# Designing a minibinder for carboxymuconolactone decarboxylase

The target is a bacterial carboxymuconolactone decarboxylase: MEKENRLERGYKKLQEIDGKAGEEVKNSLSDICPDLVKYMIEYSFGDIYSRNGLDLFSPDLVKFIVYGQADIMTRNNLSKNYRKIATIAALTALGNAKPQLKFHIGAGLNIGVTADEIKEIMLLMTVYSGFPSAINGVNALKEVLDERK

The starting binder is: SDEEDDALIDEAMKILVEKNGLDEESAELLKNALKKDVRIVKNFPGSEEAEIAADPFNMRAGLLRKVLERDDEGILSDKDRAIIERLIDLLENP

Backbone model:
Amino acid sequence: MEKENRLERGYKKLQEIDGKAGEEVKNSLSDICPDLVKYMIEYSFGDIYSRNGLDLFSPDLVKFIVYGQADIMTRNNLSKNYRKIATIAALTALGNAKPQLKFHIGAGLNIGVTADEIKEIMLLMTVYSGFPSAINGVNALKEVLDERK
Amino acid sequence: SDEEDDALIDEAMKILVEKNGLDEESAELLKNALKKDVRIVKNFPGSEEAEIAADPFNMRAGLLRKVLERDDEGILSDKDRAIIERLIDLLENP
Repeated sequence: MEKENRLERGYKKLQEIDGKAGEEVKNSLSDICPDLVKYMIEYSFGDIYSRNGLDLFSPDLVKFIVYGQADIMTRNNLSKNYRKIATIAALTALGNAKPQLKFHIGAGLNIGVTADEIKEIMLLMTVYSGFPSAINGVNALKEVLDERK
Repeated sequence: SDEEDDALIDEAMKILVEKNGLDEESAELLKNALKKDVRIVKNFPGSEEAEIAADPFNMRAGLLRKVLERDDEGILSDKDRAIIERLIDLLENP
């Protein structure tokens, strides 16, 4: 199966990069979050190590985008509402994804996340991301609410 | 239309293969995922399937922006850049 083959290739690649560091990554995280370690190994560290721009479209990053993200999005240990709240917060803090933020605000409203709850998320963003991000988040909420009138 | 979106995706992937280091196998994977996901988002708005399909769009648009930012040597023509910018817009405003 493609999943099993990806895992084998990931372990081999991690050892090729640095066999000792590969074991240290596995050991340092595996007790608390083995699934994160599994995804890191299966889909490699391309995005982490490509922030200097040399591997912008690595095959591992593309495979994570196509397969791994879908696997993560279908997990159910975090409820649908909690996942939506986390997504809205993450996109607000990133500050450069307004179309996606508006999309998820709308999707949140559709499943019962309230406008008041979203306002609380934006207030929280003043603490973690600052007022510019929070203001942009409130403006995105306002636009979504206005589009629904 | 779906056909216009598919053609745009095809043109953008061709540029990335020819000029930006995307290999052919990766291009086929990404092309097919983008076409499927854009169709789901446009044709079934508000569905759980559309929410899942749209979640990678921010990262994908971000990668395309890095392509534009990193073209210091001017490898991309004005036409190439316009096509990539149109794909970014499609992903951000589906």

All structures and outcomes here are a model's predictions, unverified by experiment.

## Alanine 50 to leucine, glutamate 51 to tryptophan

Problem: The starting binder has no reliable placement on the target, so its helix 3 residues Ala50 and Glu51 have no known partners. Is a mutant with leucine and tryptophan there an improvement?

Solution: No, it's a predicted step backward. The model cannot place this mutant either, so contacts offer no explanation.

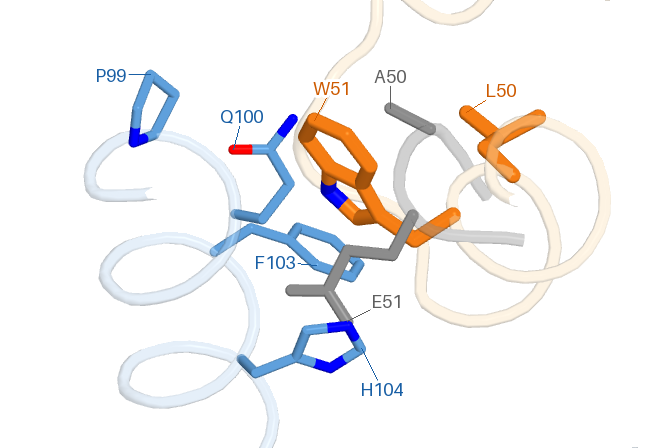
Glutamate 51 to tryptophan and alanine 50 to leucine near target Gln100 and Phe103, with the old binder overlaid on the new pose (old side chains gray, new orange, target blue). Dashes in these pictures mark polar contacts in a single prediction; only those that persist from model to model count as bonds in the text.

## Asparagine 58 to phenylalanine, glycine 62 to tyrosine

Problem: Two more helix 3 residues of the unplaced starting binder become aromatic. Is that a gain or a loss?

Solution: Seemingly a gain, and this becomes the best design so far. A pose emerges, with Phe58 against target Leu91, Leu94, Ala97 and Gln100, and Tyr62 against target Tyr49. The rings probably supply nonpolar surface to bury, though their contributions cannot be separated.

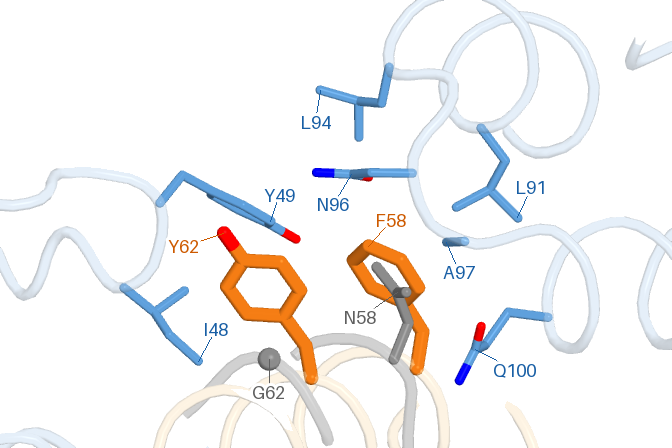
Asparagine 58 to phenylalanine and glycine 62 to tyrosine, with target Tyr49, Leu91, Leu94, Ala97 and Gln100.

## Arginine 60 to threonine, tyrosine 62 to arginine

Problem: Binder Arg60 grazes target Ile65 and Val66, while Tyr62 leans on target Tyr49. Do these replacements strengthen, weaken or preserve binding?

Solution: They preserve it, by this estimate, and are not kept. Arg62 finds no lasting partner, but Thr60 brushes target Phe57 and Ile65, and binder Leu30 and Leu64 reach that same phenylalanine. Gains and losses may cancel.

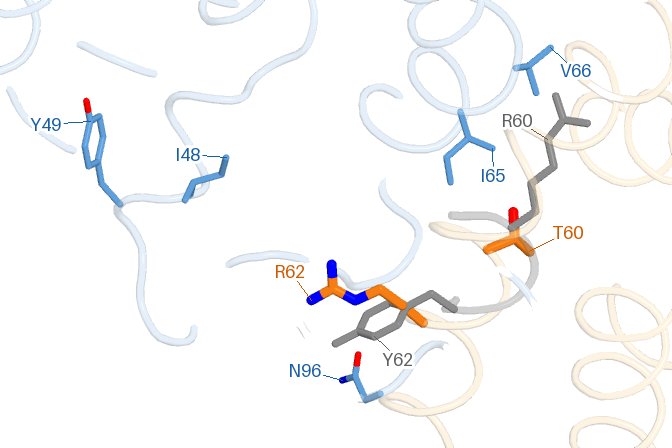
Arginine 60 to threonine and tyrosine 62 to arginine, with target Tyr49, Ile65 and Val66.

## Leucine 29 to valine, arginine 65 to methionine

Problem: Leu29, in binder helix 2, rests on target Val66 and Tyr67; binder Arg65 has no consistent partner. Does binding rise after these mutations?

Solution: No, predicted binding falls, and the pose becomes uncertain. Valine is shorter and less suited to helices than leucine, which may matter, but Met65 could share the blame.

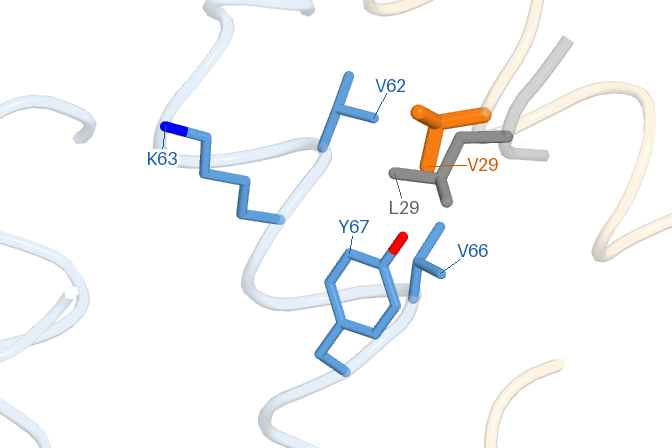
Leucine 29 to valine, with target Val66 and Tyr67.

## Phenylalanine 57 to leucine, arginine 60 to threonine

Problem: The binder's Phe57 only skims target Gln100, and Arg60 skims target Ile65 and Val66. Does this mutant improve on the best design so far?

Solution: Yes, a large predicted improvement, and both mutations are kept. Leu57 makes no lasting contact, but Thr60 and Leu30 settle against the target's Phe57. Binder Ile52 meets target Ala70, Asp55 trades target Met73 for a hydrogen bond to Gln100, and Phe58 leaves target Leu91 and Ala97. Trimming two bulky side chains may let helix 3 seat better. Thr60 brought no net gain alongside Arg62, so context seems to matter.

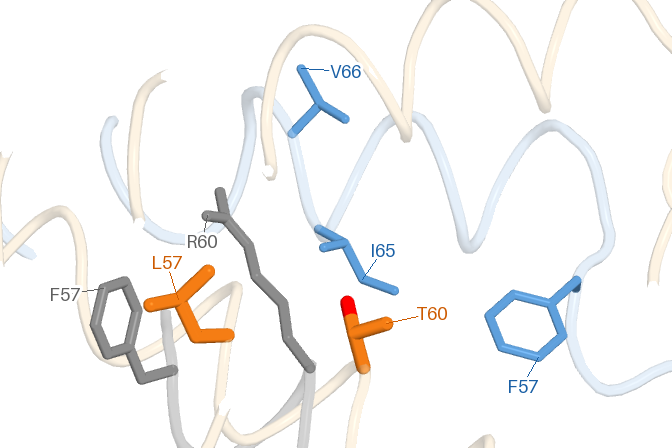
Arginine 60 to threonine and phenylalanine 57 to leucine, with target Phe57, Ile65 and Val66.

## Alanine 33 to isoleucine, phenylalanine 58 to histidine

Problem: Binder Ala33 touches target Val66, and Phe58 now lies against target Pro99, Gln100 and Phe103. Is changing both a gain or a loss?

Solution: Seemingly a loss. Ile33 keeps Val66, but His58 misses Pro99, while binder Leu29 and Pro56 lose target Val66 and Ile65, respectively. A smaller, more polar ring may suit this patch poorly, or Ile33 may crowd its neighbors.

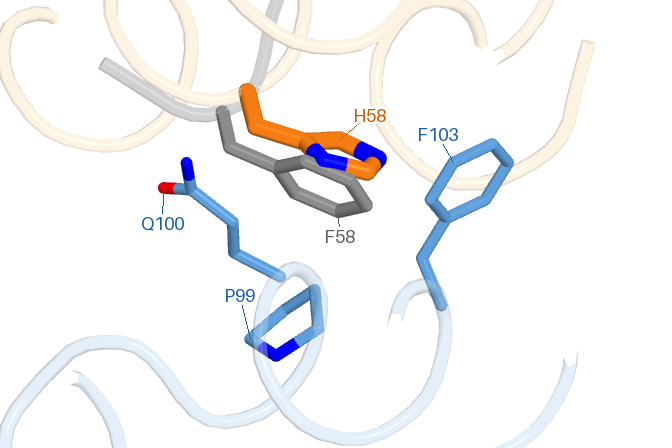
Phenylalanine 58 to histidine, with target Pro99, Gln100 and Phe103.

## Alanine 54 to phenylalanine, proline 56 to isoleucine

Problem: Binder Ala54 sits against target Phe103, and Pro56 against target Ile65. Do larger side chains strengthen, weaken or preserve binding?

Solution: They weaken it greatly, by this estimate. Ile56 retains Ile65, while Phe54 spreads over target Pro99, Gln100 and Phe103. Binder Phe58 shifts from Pro99 and Phe103 to Ala97, and Ile52 loses target Thr74. The two binder rings seem to compete for one patch.

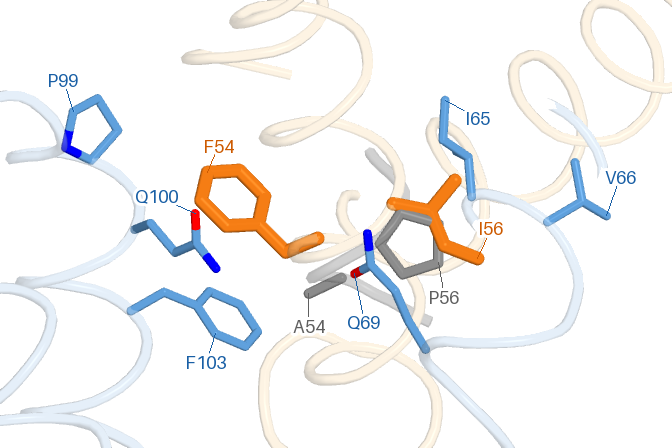
Alanine 54 to phenylalanine and proline 56 to isoleucine, with target Ile65, Pro99, Gln100 and Phe103.

## Glutamate 51 to valine, isoleucine 52 to phenylalanine

Problem: Binder Glu51 forms a salt bridge with target Lys84 and touches Phe103 and Ala107. Ile52 covers target Ala70 and Thr74. Does binding rise with valine and phenylalanine?

Solution: No, it falls sharply in the prediction. Val51 keeps only Phe103, Phe52 moves to target Met73 and Thr74, and binder Asp55 loses its hydrogen bond to Gln100. Added grease apparently cannot replace these polar links.

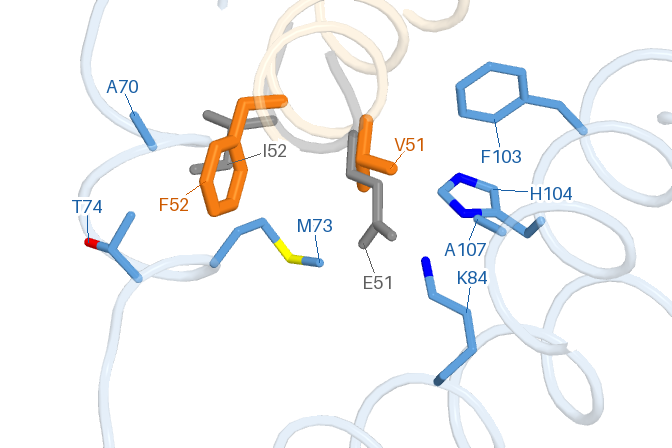
Glutamate 51 to valine and isoleucine 52 to phenylalanine, with target Ala70, Met73, Thr74, Lys84 and Phe103.

## Phenylalanine 58 to asparagine, tyrosine 62 to glycine

Problem: Binder Phe58 covers target Pro99, Gln100 and Phe103, while Tyr62 just reaches target Asn96. Is restoring the starting residues an improvement?

Solution: No, the model sees a long step backward. Asn58 retains only Gln100, Gly62 has no steady partner, and binder Pro56 leaves target Ile65. The aromatic pair evidently still matters, probably for the surface it buries.

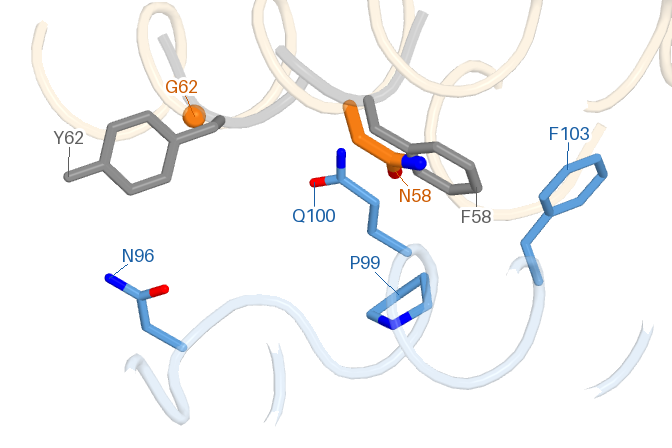
Phenylalanine 58 to asparagine and tyrosine 62 to glycine, with target Asn96, Pro99, Gln100 and Phe103.

## Aspartate 23 to serine, phenylalanine 58 to valine

Problem: Asp23, in a binder loop, grazes target Pro59, and Phe58 holds the patch around target Phe103. Are serine and valine a gain or a loss?

Solution: Seemingly a heavy loss. Ser23 loses touch, Val58 reaches only Gln100, and binder Pro56 again leaves Ile65. Since Asp23 made so little contact, the likelier cause is that valine, although nonpolar, is too small.

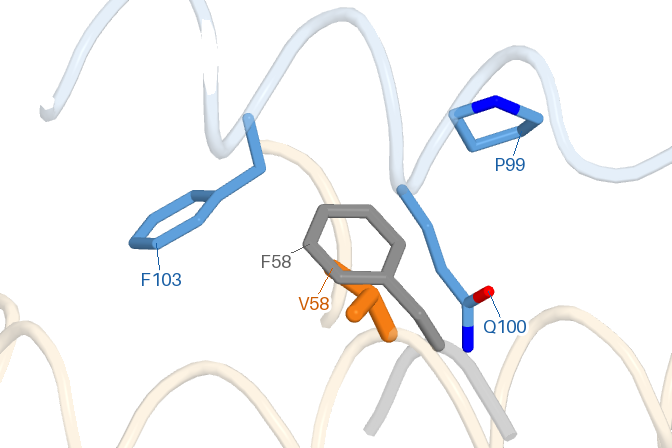
Phenylalanine 58 to valine, with target Pro99, Gln100 and Phe103.

## Leucine 29 to glutamate, proline 56 to serine

Problem: Binder Leu29 contacts target Val66 and Tyr67, and Pro56 contacts target Ile65. Do polar replacements strengthen, weaken or preserve binding?

Solution: They preserve it, by this estimate, and are not carried forward. Glu29 pairs with target Lys63 and hydrogen-bonds to Tyr67, while Ser56 bonds to the backbone of Ile65. Other contacts reshuffle: binder Tyr62 gains target Ile48, for example, as Leu63 loses target Leu61. Well-matched polar bonds seem to offset the lost packing.

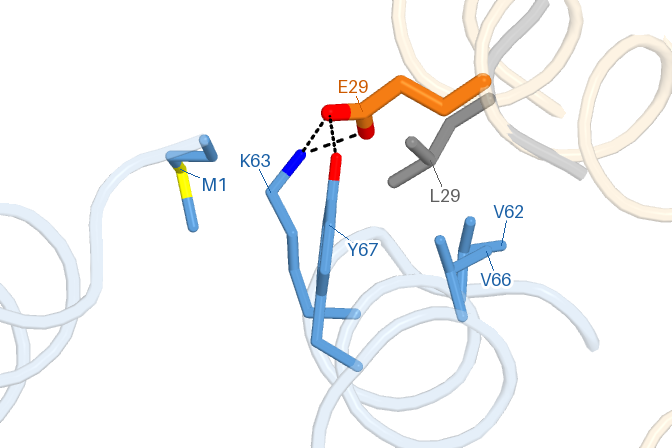
Leucine 29 to glutamate, with target Lys63, Val66 and Tyr67.

## Phenylalanine 58 to tyrosine, leucine 63 to isoleucine

Problem: Binder Phe58 meets target Pro99, Gln100 and Phe103, and Leu63 meets target Phe57 and Leu61. Does binding rise with these close relatives?

Solution: No, predicted binding stays flat, so the best design so far stands. Both keep the same partners, presumably because size and chemistry change little.

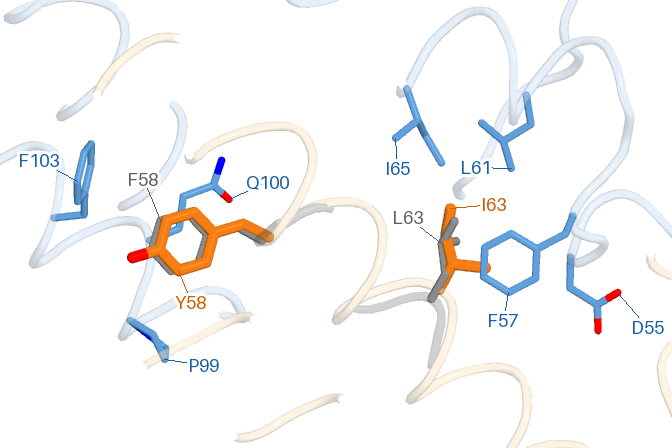
Leucine 63 to isoleucine and phenylalanine 58 to tyrosine, with target Phe57, Leu61, Pro99, Gln100 and Phe103.

## Leucine 22 to glutamine, aspartate 55 to tyrosine

Problem: Leu22, in a binder loop, brushes target Phe57 and Val62. Asp55 hydrogen-bonds to target Gln100 and His104. Is this mutant an improvement?

Solution: No, it's a big predicted step backward. Gln22 touches target Phe57 and bonds to its backbone, and binder Arg70 and Ile75 reach target Gly53 and Leu54. Tyr55 lies against target Gln69, Met73 and His104 but forms neither of aspartate's hydrogen bonds, which probably outweighs the additions.

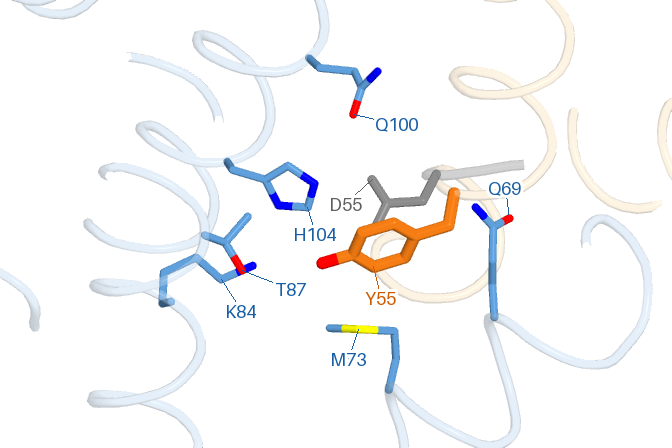
Aspartate 55 to tyrosine, with target Gln69, Met73, Gln100 and His104.

## Leucine 22 to valine, aspartate 55 to glutamate

Problem: Again, binder Leu22 lightly touches target Phe57 and Val62, and Asp55 bonds to target Gln100 and His104. Are valine and glutamate a gain or a loss?

Solution: Seemingly a gain, and both are kept. Val22 sits more firmly on target Phe57, and Glu55 preserves both hydrogen bonds while its longer chain reaches target Met73. Either could explain the gain, which comes despite binder Pro56 losing Ile65.

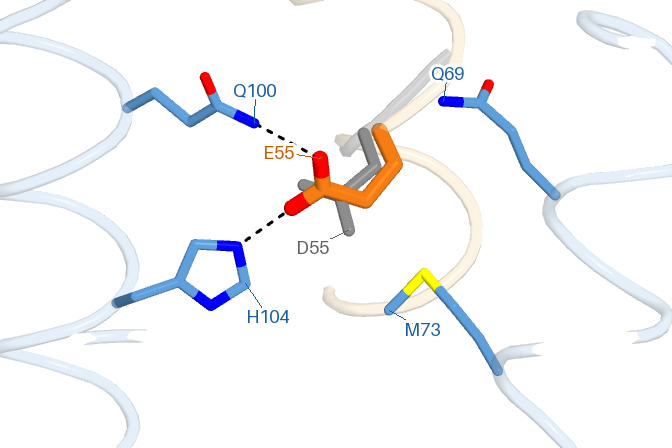
Aspartate 55 to glutamate, with target Met73, Gln100 and His104.

## Glutamate 51 to proline, threonine 60 to arginine

Problem: Binder Glu51 pairs with target Lys84 and touches Phe103, while Thr60 rests on target Phe57. Do proline and arginine strengthen, weaken or preserve binding?

Solution: They weaken it severely, by this estimate. Pro51 makes only glancing contacts, and Arg60 swaps target Phe57 for Ile65, although binder Val41 gains target Phe103. The broken salt bridge, proline's strain on the helix and arginine's bulk may all contribute.

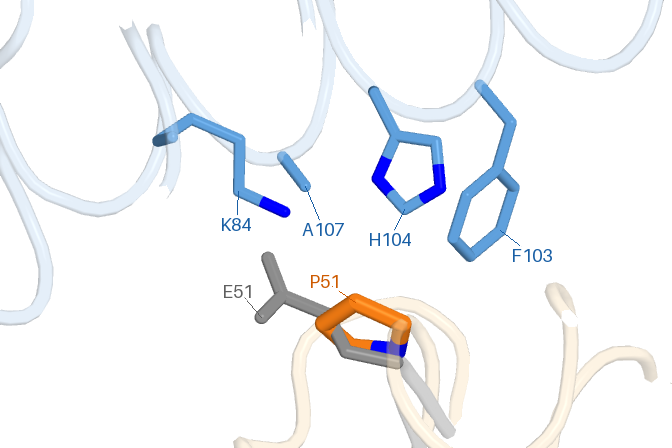
Glutamate 51 to proline, with target Lys84, Phe103, His104 and Ala107.

## What the target wants

The best design overall carries Val22, Glu55, Leu57, Phe58, Thr60 and Tyr62. It has a confident pose and is predicted to bind far better than the starting binder.

Its sequence is: SDEEDDALIDEAMKILVEKNGVDEESAELLKNALKKDVRIVKNFPGSEEAEIAAEPLFMTAYLLRKVLERDDEGILSDKDRAIIERLIDLLENP

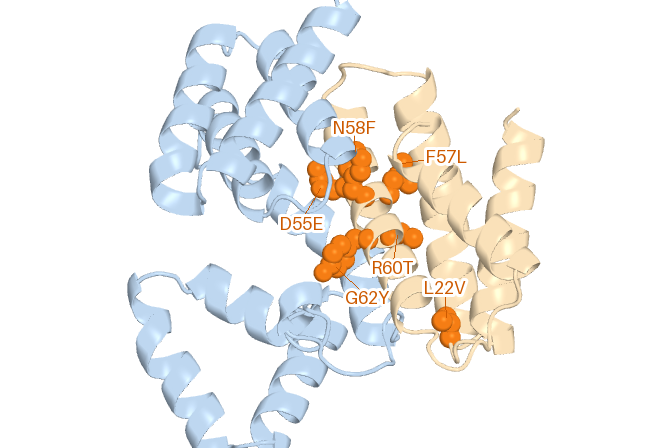
The final complex, with the target pale blue, the binder pale orange and the mutated side chains as orange spheres.

The predictions favor two nonpolar patches, bridged by binder helix 3. Target Pro99, Gln100 and Phe103 suit phenylalanine or tyrosine at binder position 58, with a small Ala54 alongside. Target Phe57 gathers binder Leu16, Val22, Leu30, Thr60, Leu63, Leu64 and Val67. Nearby, Met59, Tyr62 and Leu63 cover target Ile48, while Leu29 and Ala33 cover target Val66.

They also favor acids with specific partners: binder Glu55 with target Gln100 and His104, Glu51 with Lys84, and Glu48 with Lys80. Positions 29 and 56 appear to accept polar residues that find partners.

Although every mutation was tested in a pair, the predictions argue against shrinking position 58, adding bulky rings at 52, 54 or 55, removing the acid at 51, or restoring arginine at 60.